The target is an Apea-like HEPN domain-containing protein from Xanthocytophaga, and the sequence shown may be a single domain of it.

Target sequence: MDTSTNTEFEWIENFFPQGSILKNMKDKERILSFCLLWMSFEKYACNTEANFPALTQVVNDKLLTSSTIDFTVFEAQIKYFKNRYILADGNLDEIKLTSLYGTKAKKGNDLQIAIEEFLKDTSNNVGINLLGLLCIVYRLRNNLLHGVKDPSNLTEQMENFKFSNQVLMNVLTSLKKDNYTPFQ

The binder is a 65-residue minibinder with three helices.

Starting binder sequence: MFDFDFDFDFDFGNPNSWFERQLKLAKFLVRELAKEDPGTLEKYEDIYEILEEFDEDYREKRRRR

Co-folded model of the target and the binder:
């Protein structure tokens, strides 16, 4: 192992809460899977650059127009993230949302609007659900890489990535069936 | 130290810096997993090759800008 790899490992340990993501193989495998799934999604769905317009286009032009997708595959992820960001009294969990958005984020940006529309929606609108899920996954990816401390315990952090991976796998499965990805 | 490495490794104002950070994290995790489970070394070598393909594709698109 070279010196630059050790320097990156030390940085990562100092930036993640308690270094717990890096302690066992199962957690490392989940995060590695997330990295692979996100990079694949960004490459094949977002033309190599994920941003809010690209996520909107994926939903509107590639997912909602699909004749092969079964939208019920997203039900577990919708339930998980609504339970995470909505308090028992039905109000939004502002502490967790502030952490998701980042404390320096411009209030009311497009990502925040899409996420909160998803959280408040009671009509099971597929477009609102898909865009909200992708925006949440996008913010979780950025927070992971920026080193923003998540107030969640280790189990909740690993659950966030478990359900994020499910979203990405379901989306990539649909894109492959509809010939948006090359065979590899 | 920490601040110095962070600034140079993760963000020079480049819009693609998130990709570079994610690639570095993925390569780090592959190396750590290979040390912990050498019985599946071929699997991690295959994953590392996939990461190198992502890296090459990213670098080529950067040169075209």
């Amino acid at each position: 192992m070279d010196t630059s790899t050790n320097t990156e490992f030390e940085w990562i340990e100092n930036f993640f809460p308690q270094g717990s993501i890096l302690k066992n193989m199962k957690d490392k495998e989940r995060i590695l899977s997330f990295c692979l799934l996100w990079m694949s999604f960004e490459k094949y769905a977002c033309n190599t650059e994920a941003n809010f317009p690209a996520l909107t286009q994926v939903v509107n032009d590639k997912l909602l127009t699909s004749s092969t997708i079964d939208f019920t595959v997203f039900e577990a992820q919708i339930k998980y993230f609504k339970n995470r960001y909505i308090l028992a009294d039905g109000n939004l969990d502002e502490i967790k949302l502030t952490s998701l958005y980042g404390t320096k984020a411009k209030k009311g940006n497009d990502l925040q609007i899409a996420i909160e529309e998803f959280l408040k929606d009671t009509s099971n609108n597929v477009g609102i659900n898909l865009l909200g899920l992708l925006c949440i996954v996008y913010r979780l990816r950025n927070n992971l890489l920026h080193g923003v401390k998540d107030p969640s315990n280790l189990t909740e952090q690993m659950e966030n990535f478990k359900f994020s991976n499910q979203v990405l796998m379901n989306v990539l499965t649909s894109l492959k069936k509809d010939n948006y990805t090359p065979f590899q | 130290m920490f601040d110095f490495d962070f600034d140079f490794d993760f963000d020079f104002g480049n819009p693609n810096s998130w990709f570079e950070r994610q690639l570095k994290l993925a390569k780090f995790l592959v190396r750590e997993l290979a040390k912990e489970d050498p019985g599946t070394l071929e699997k991690y070598e295959d994953i590392y090759e996939i990461l190198e393909e992502f890296d090459e594709d990213y670098r080529e698109k950067r040169r075209r800008r």

The target's site is mostly helical. It includes a nonpolar stretch around Ile31, Leu32, Cys35 and Met39, aromatic residues such as Phe9 and Trp11, and polar groups such as Lys28, Lys43, Arg141 and His146.

All structures and outcomes here are computed predictions, and none has been tested by experiment. Each round introduces mutations into the parent, the best binder up to that point.

## Round 1: Phe6 and Arg65

In the binder, Phe6 of helix 1 rests against the target's Trp11, and the terminal Arg65 forms a salt bridge with the target's Glu49. What happens to predicted affinity when Phe6→Tyr + Arg65→Leu is introduced?

Prediction: affinity holds steady. The binder shifts, and neither new residue keeps a consistent contact. The old contacts may contribute little, or the shift may compensate for them. The parent stays.

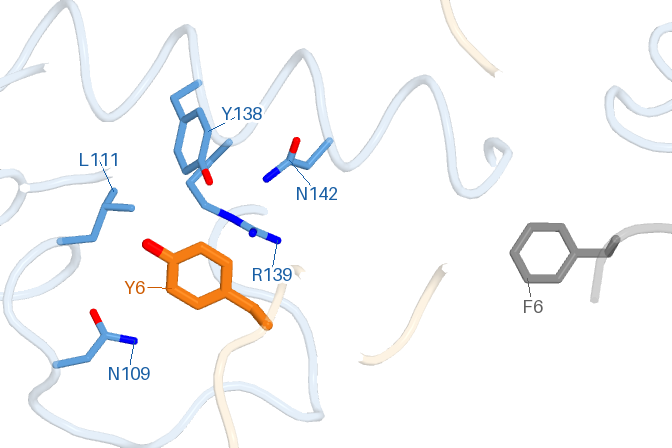
Phe6→Tyr near the target's Tyr138, Arg139 and Asn142, with the old binder laid onto the new pose, the old side chain gray, the new one orange and target residues blue. Throughout, dashed lines are the polar contacts of just the one model drawn; a bond that most other predictions lack is treated as absent in the text.

## Round 2: Arg31 and Asp57

The binder's Arg31, in helix 2, touches the target's Met1, while Asp57, in helix 3, lies against the target's Lys43. Does Arg31→Tyr + Asp57→Tyr reduce predicted affinity?

Prediction: no, affinity seems steady. Tyr31 meets the target's Phe9. Tyr57 keeps the Lys43 contact and hydrogen-bonds to the target's Thr48, whose backbone also bonds to the binder's Tyr58. These added contacts do not explain the unchanged outcome, and the mutations are not kept.

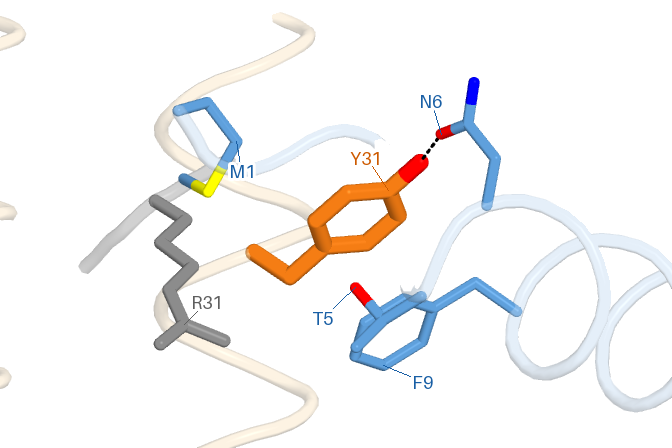
Arg31→Tyr with the target's Met1, Thr5, Asn6 and Phe9.

## Round 3: Phe28, Arg31 and Phe54

The binder's Phe28, in helix 2, packs against the target's Phe9, Ile12 and Leu22, and Arg31 touches the target's Met1. Phe54, in helix 3, covers the target's Met39, Ser40 and Lys43. Will Phe28→Arg + Arg31→Phe + Phe54→Arg let the binder engage more strongly in the model?

Prediction: no, far less strongly. No reliable binding arrangement emerges, so the parent stays. Replacing packed rings with charged side chains is the likely cost, especially as an aromatic residue at 31 was tolerated in round 2.

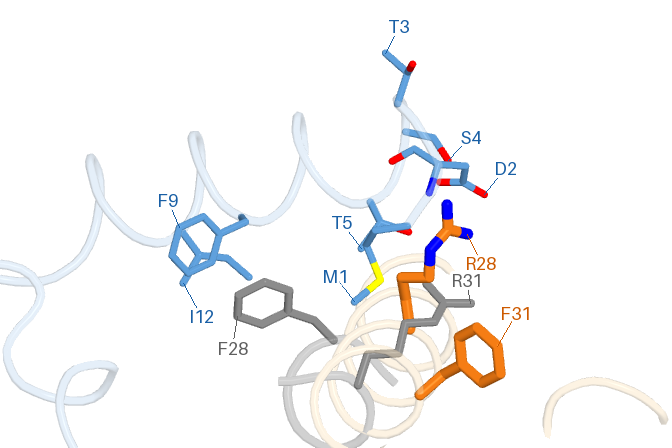
Phe28→Arg + Arg31→Phe laid onto the parent's pose, near the target's Met1, Phe9 and Ile12.

## Round 4: Leu23, Leu25 and Asp37

In the binder's helix 2, Leu23 grazes the target's Met39, and Leu25 sits against the target's Cys35 and Leu144. The loop residue Asp37 touches the target's Met25. What happens to predicted affinity with Leu23→Met + Leu25→Val + Asp37→Glu?

Prediction: affinity falls. Met23 settles against Met39, but Val25 trades its partners for the target's Phe16. Glu37 still touches Met25 while bringing its negative charge near the target's Glu29. The binder moves, its Leu33 losing the target's Met25 and its Ile47 losing the target's Leu32. Poorer packing and repulsion may both contribute, and the parent is retained.

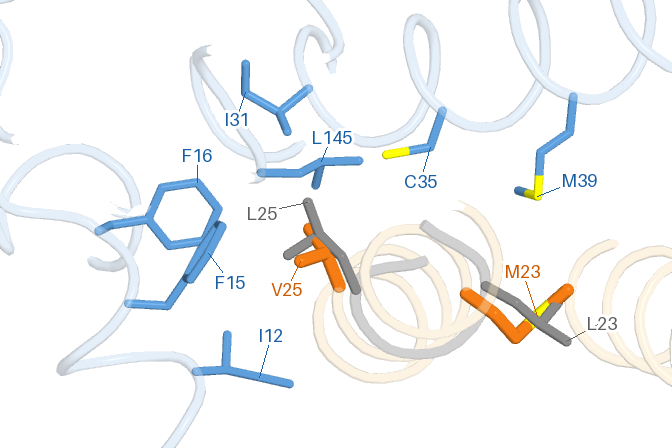
Leu25→Val + Leu23→Met among the target's Phe16, Ile31, Cys35 and Met39.

## Round 5: Phe10 and Trp18

The binder's Phe10, in helix 1, touches the target's Trp11. Trp18, early in helix 2, lies across the target's Arg141, Asn142, Leu145 and His146. Does Phe10→Tyr + Trp18→Asn reduce predicted affinity?

Prediction: no, affinity seems to increase. Tyr10 has no lasting contact, while Asn18 stays against Arg141, Leu145 and His146 and gains a hydrogen bond to His146. A small amide plausibly suits this largely polar patch better than a bulky ring, although neither mutation is tested alone. This variant becomes the parent.

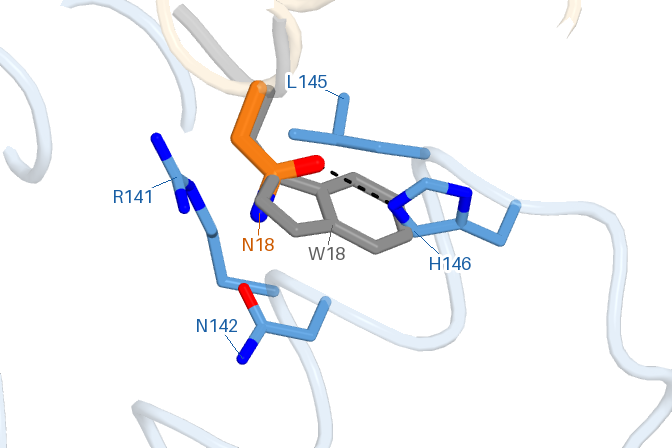
Trp18→Asn beside the target's Arg141, Asn142, Leu145 and His146.

## Round 6: Leu33 and Asp57

The binder's Leu33, late in helix 2, nestles among the target's Met25, Lys28 and Glu29. In this parent, Asp57 forms a salt bridge with the target's Lys43. Will Leu33→Tyr + Asp57→Asn let the binder engage more strongly in the model?

Prediction: no, much less strongly. The binder cannot be placed with confidence, and both mutations are dropped. Asparagine gives up the salt bridge, but round 2 tolerated a neutral residue at 57, so crowding by Tyr33 is the likelier cause.

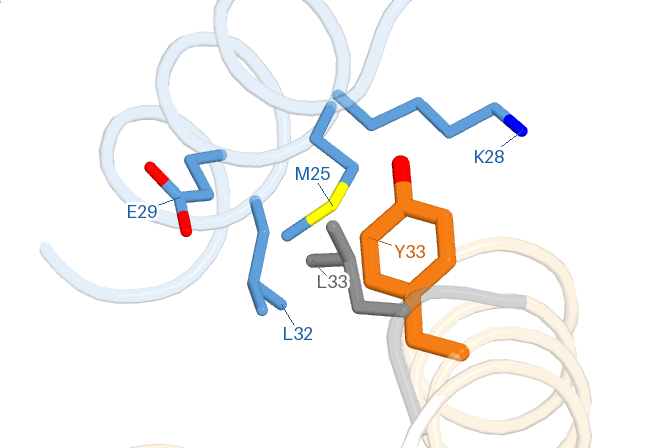
Leu33→Tyr laid onto the parent's pose, among the target's Met25, Lys28, Glu29 and Leu32.

## Round 7: Phe28, Glu32 and Ile50

In the binder's helix 2, Phe28 now touches the target's Glu8 and Phe9, and Glu32 touches the target's Phe9 and Lys28. Ile50, in helix 3, only brushes the target's Leu36. What happens to predicted affinity with Phe28→Trp + Glu32→Arg + Ile50→Phe?

Prediction: affinity falls sharply. The arrangement of the complex becomes uncertain, so the parent stays. Arg32 would put a positive charge beside the target's Lys28, and the larger rings may disturb packing.

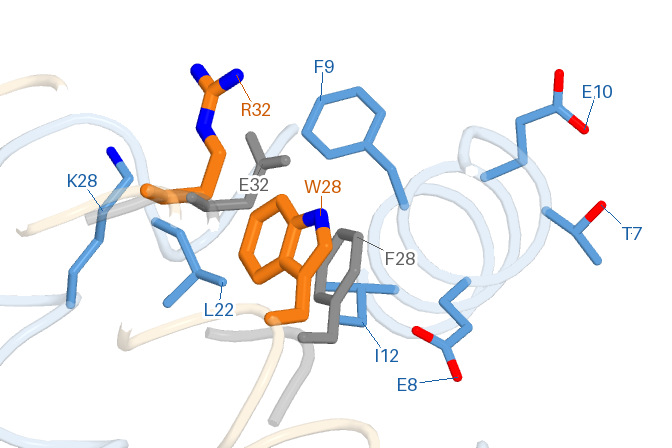
Phe28→Trp + Glu32→Arg near the target's Glu8, Phe9, Ile12 and Lys28.

## Round 8: Ala26 and Leu29

Midway along the binder's helix 2, Ala26 meets the target's Cys35, and Leu29 fits among the target's Lys28, Ile31 and Leu32. Does Ala26→Gly + Leu29→Gln reduce predicted affinity?

Prediction: yes, affinity seems to decrease greatly. No dependable complex appears, and neither mutation is kept. Glycine removes a methyl group and tends to loosen helices, while glutamine brings a polar amide into oily surroundings. Either could undermine the middle of the interface.

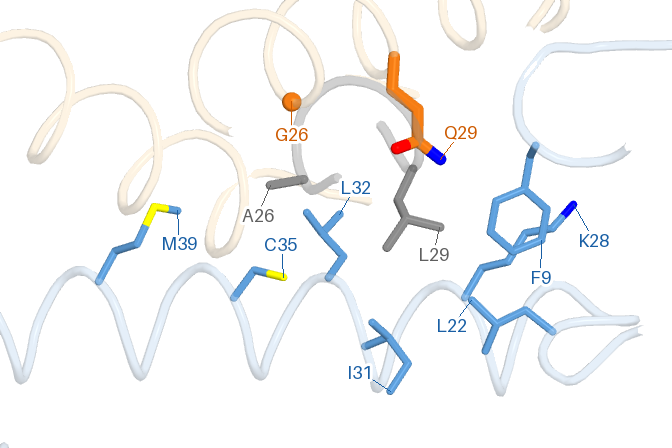
Leu29→Gln + Ala26→Gly laid onto the parent's pose, near the target's Lys28, Ile31, Leu32 and Cys35.

## Round 9: Phe8, Gln22 and Glu32

The binder's Phe8, in helix 1, has no regular target partner. In helix 2, Gln22 packs against the target's Cys35, Trp38, Met39 and Leu145 and hydrogen-bonds to its Arg141, while Glu32 touches the target's Phe9 and Lys28. Will Phe8→Met + Gln22→Lys + Glu32→Ala let the binder engage more strongly in the model?

Prediction: no, far less strongly. The binder's position is no longer well defined, and the parent stands. Lys22 is a likely culprit, since it would face the like-charged Arg141 and cannot accept a hydrogen bond. Ala32 also removes an acid near the target's Lys28.

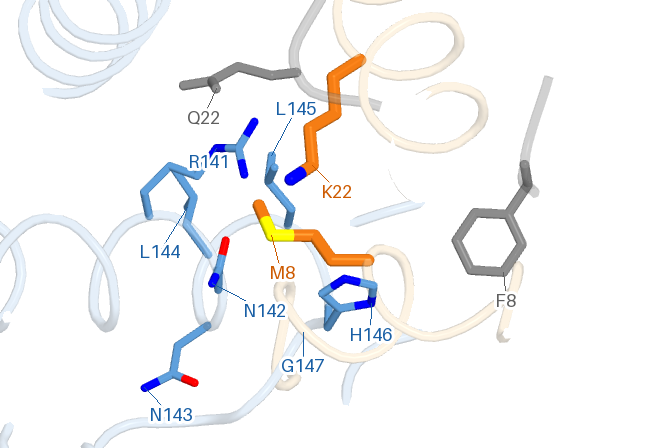
Gln22→Lys + Phe8→Met laid onto the parent's pose, with the target's Arg141, Leu145 and His146.

## Round 10: Phe6, Phe28 and Glu36

The binder's Phe6 now rests on the target's Ile12, and Phe28 on the target's Glu8 and Phe9. Glu36, at the end of helix 2, touches the target's Met25 and forms a salt bridge with its Lys28. What happens to predicted affinity with Phe6→Leu + Phe28→Trp + Glu36→Ile?

Prediction: affinity falls. The binder repositions, leaving Leu6 only skimming the target's Leu145 and Trp28 only skimming its Leu22. Ile36 still touches Lys28 but cannot pair with its charge. Lost aromatic packing and the missing salt bridge probably both matter. The drop is milder than in round 7, suggesting that Trp28 was not the sole cause there. The parent is unchanged.

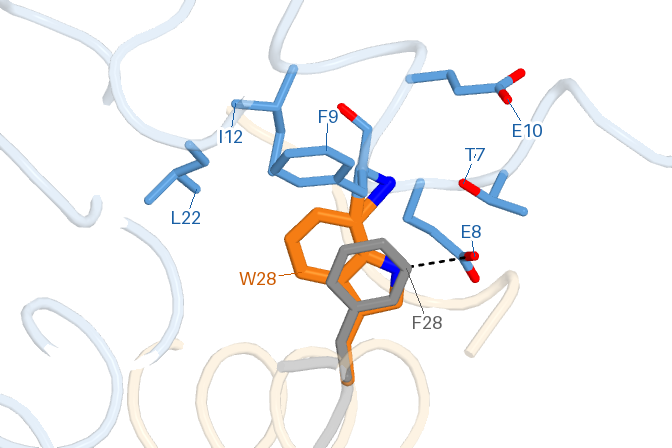
Phe28→Trp with the target's Glu8, Phe9, Ile12 and Leu22.

## Round 11: Phe8 and Leu29

The binder's Phe8 makes no consistent target contact, whereas Leu29 sits against the target's Lys28, Ile31 and Leu32. Does Phe8→Trp + Leu29→Trp reduce predicted affinity?

Prediction: yes, affinity seems to decrease steeply. There is no trustworthy placement, and the variant is discarded. Tryptophan is hydrophobic but probably too large for position 29. Together with round 8, this suggests that both size and polarity matter there.

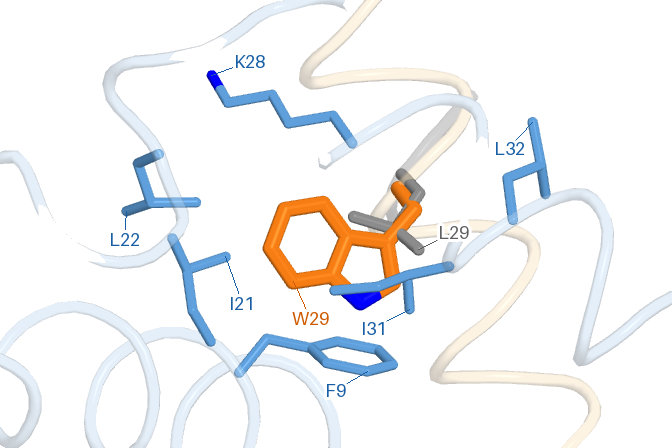
Leu29→Trp among the target's Lys28, Ile31 and Leu32.

## Round 12: Gly13, Lys24 and Lys61

Neither the binder's Gly13, in a loop, nor its Lys24, in helix 2, touches the target consistently. Lys61, in helix 3, lies against the target's Thr48. Will Gly13→Glu + Lys24→Leu + Lys61→Tyr let the binder engage more strongly in the model?

Prediction: yes, more strongly. Glu13 has no steady partner, but Leu24 packs against the target's Trp11 and Ile12. Tyr61 keeps the Thr48 contact and hydrogen-bonds to the target's Glu49. As the binder shifts, its Asp57 packs against the target's Lys43 and its Arg65 regains a salt bridge with Glu49. Wider nonpolar coverage and a better-anchored helix 3 may share the credit. All three mutations pass into the new parent.

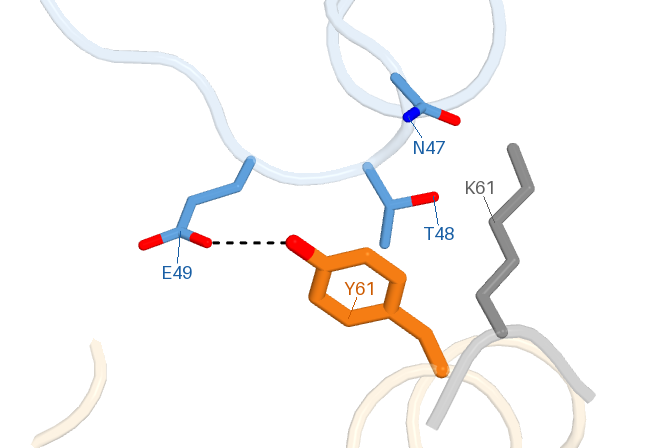
Lys61→Tyr beside the target's Asn47, Thr48 and Glu49.

## Round 13: Leu25, Lys27 and Phe28

In this parent's helix 2, Leu25 touches the target's Phe16, Cys35 and Leu144. Lys27 lies along the target's Phe9, and Phe28 meets its Ile12 and Phe16. What happens to predicted affinity with Leu25→Met + Lys27→Glu + Phe28→Leu?

Prediction: affinity falls a long way. No convincing complex results, so the parent stays. Met25 and Leu28 remain nonpolar, so shape may matter at these positions. Alternatively, Glu27 may be poorly suited to the Phe9 ring and the target's acidic residues nearby.

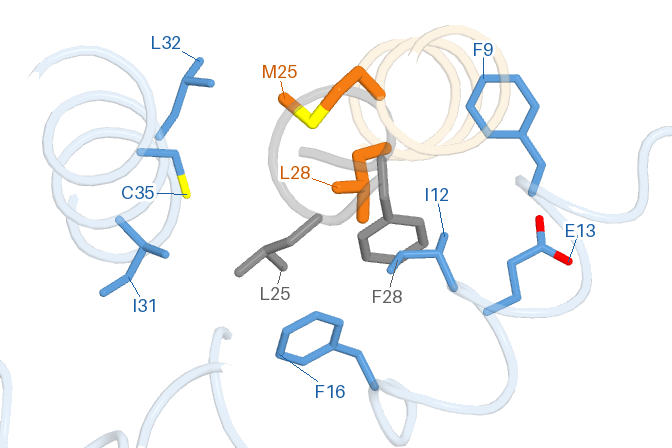
Leu25→Met + Phe28→Leu laid onto the parent's pose, near the target's Phe9, Ile12, Phe16 and Cys35.

## Round 14: Asp7, Lys27 and Phe28

The binder's Asp7, in helix 1, has no steady target contact. Lys27 rests on the target's Phe9, and Phe28 on its Ile12 and Phe16. Does Asp7→Glu + Lys27→Glu + Phe28→Gln reduce predicted affinity?

Prediction: yes, affinity seems to decrease drastically. Placement is again unreliable, and the mutations are set aside. Gln28 would offer a polar group to a hydrophobic surface, but this round shares Glu27 with round 13, so the effects cannot be separated.

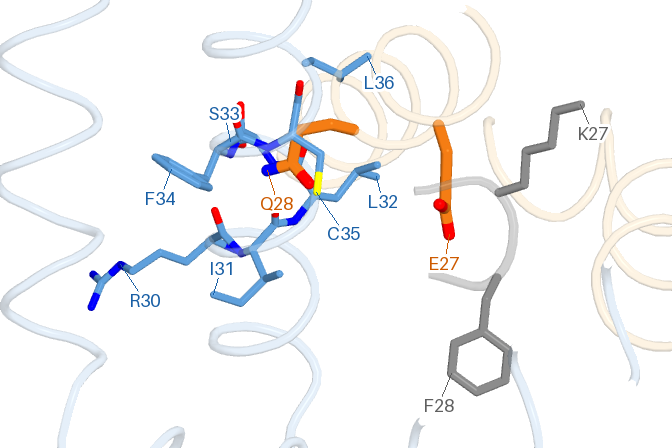
Phe28→Gln + Lys27→Glu laid onto the parent's pose, with the target's Ile31, Leu32 and Cys35.

## Round 15: Asn18, Lys27 and Leu29

The binder's Asn18 touches the target's Arg141 and Leu145 and now hydrogen-bonds to its Asn142 and His146. Lys27 meets the target's Phe9, and Leu29 its Lys28, Ile31 and Leu32. Will Asn18→Leu + Lys27→Arg + Leu29→Arg let the binder engage more strongly in the model?

Prediction: no, much less strongly. The model finds no clear way to seat the binder, and the parent is retained. Leu18 cannot make asparagine's side-chain hydrogen bonds, and Arg29 would push a charge into a nonpolar spot beside the target's Lys28. Both seem likelier causes than the conservative change at 27.

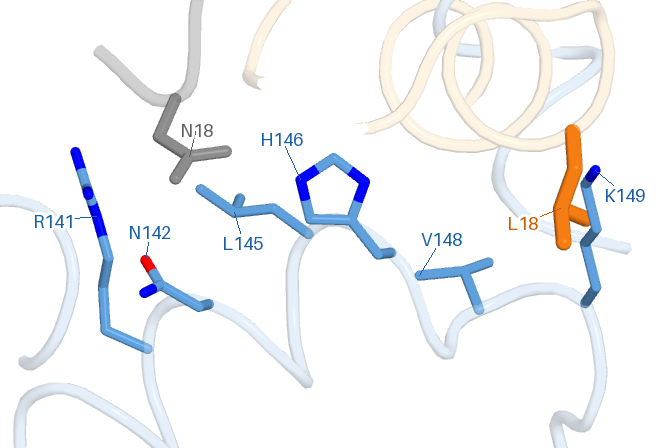
Asn18→Leu laid onto the parent's pose, beside the target's Arg141, Asn142, Leu145 and His146.

## What the target wants

The best design comes from round 12 and carries Phe10→Tyr + Gly13→Glu + Trp18→Asn + Lys24→Leu + Lys61→Tyr. It is predicted to bind far better than the starting design, with a confidently modelled interface.

Final binder sequence: MFDFDFDFDYDFENPNSNFERQLLLAKFLVRELAKEDPGTLEKYEDIYEILEEFDEDYREYRRRR

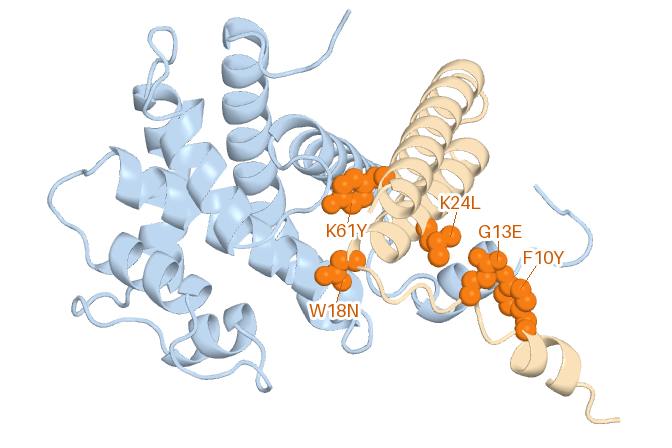
The whole final complex, with the target pale blue, the binder pale orange and side chains that differ from the start shown as orange spheres.

Because mutations always come in groups, lessons about single positions are inferences. The predictions favor a closely fitted nonpolar face on the binder's helix 2: Leu25, Ala26, Phe28, Leu29 and Leu33 against the target's Ile12, Phe16, Met25, Ile31, Leu32 and Cys35. Leu24 extends that face to the target's Trp11. From helix 3, Ile47, Leu51 and Phe54 cover the target's Leu32, Leu36 and Met39.

Around this core, the predictions favor matched polar groups. The binder's Asn18 and Gln22 offer neutral amides to the target's Arg141, Asn142 and His146. Acidic residues at binder positions 32 and 36 flank the target's Lys28, and the binder's Tyr61 reaches the target's Thr48 and Glu49. Binder positions 6, 31, 57 and 65 appear more forgiving.

The predictions argue against polar, charged or oversized replacements for the binder's Phe28 and Leu29, and even nonpolar substitutes for Leu25 and Phe28 appear only in variants that fare worse. They also favor avoiding glycine in the middle of helix 2, positive charge beside the target's Lys28 or Arg141, and negative charge close to its Glu29.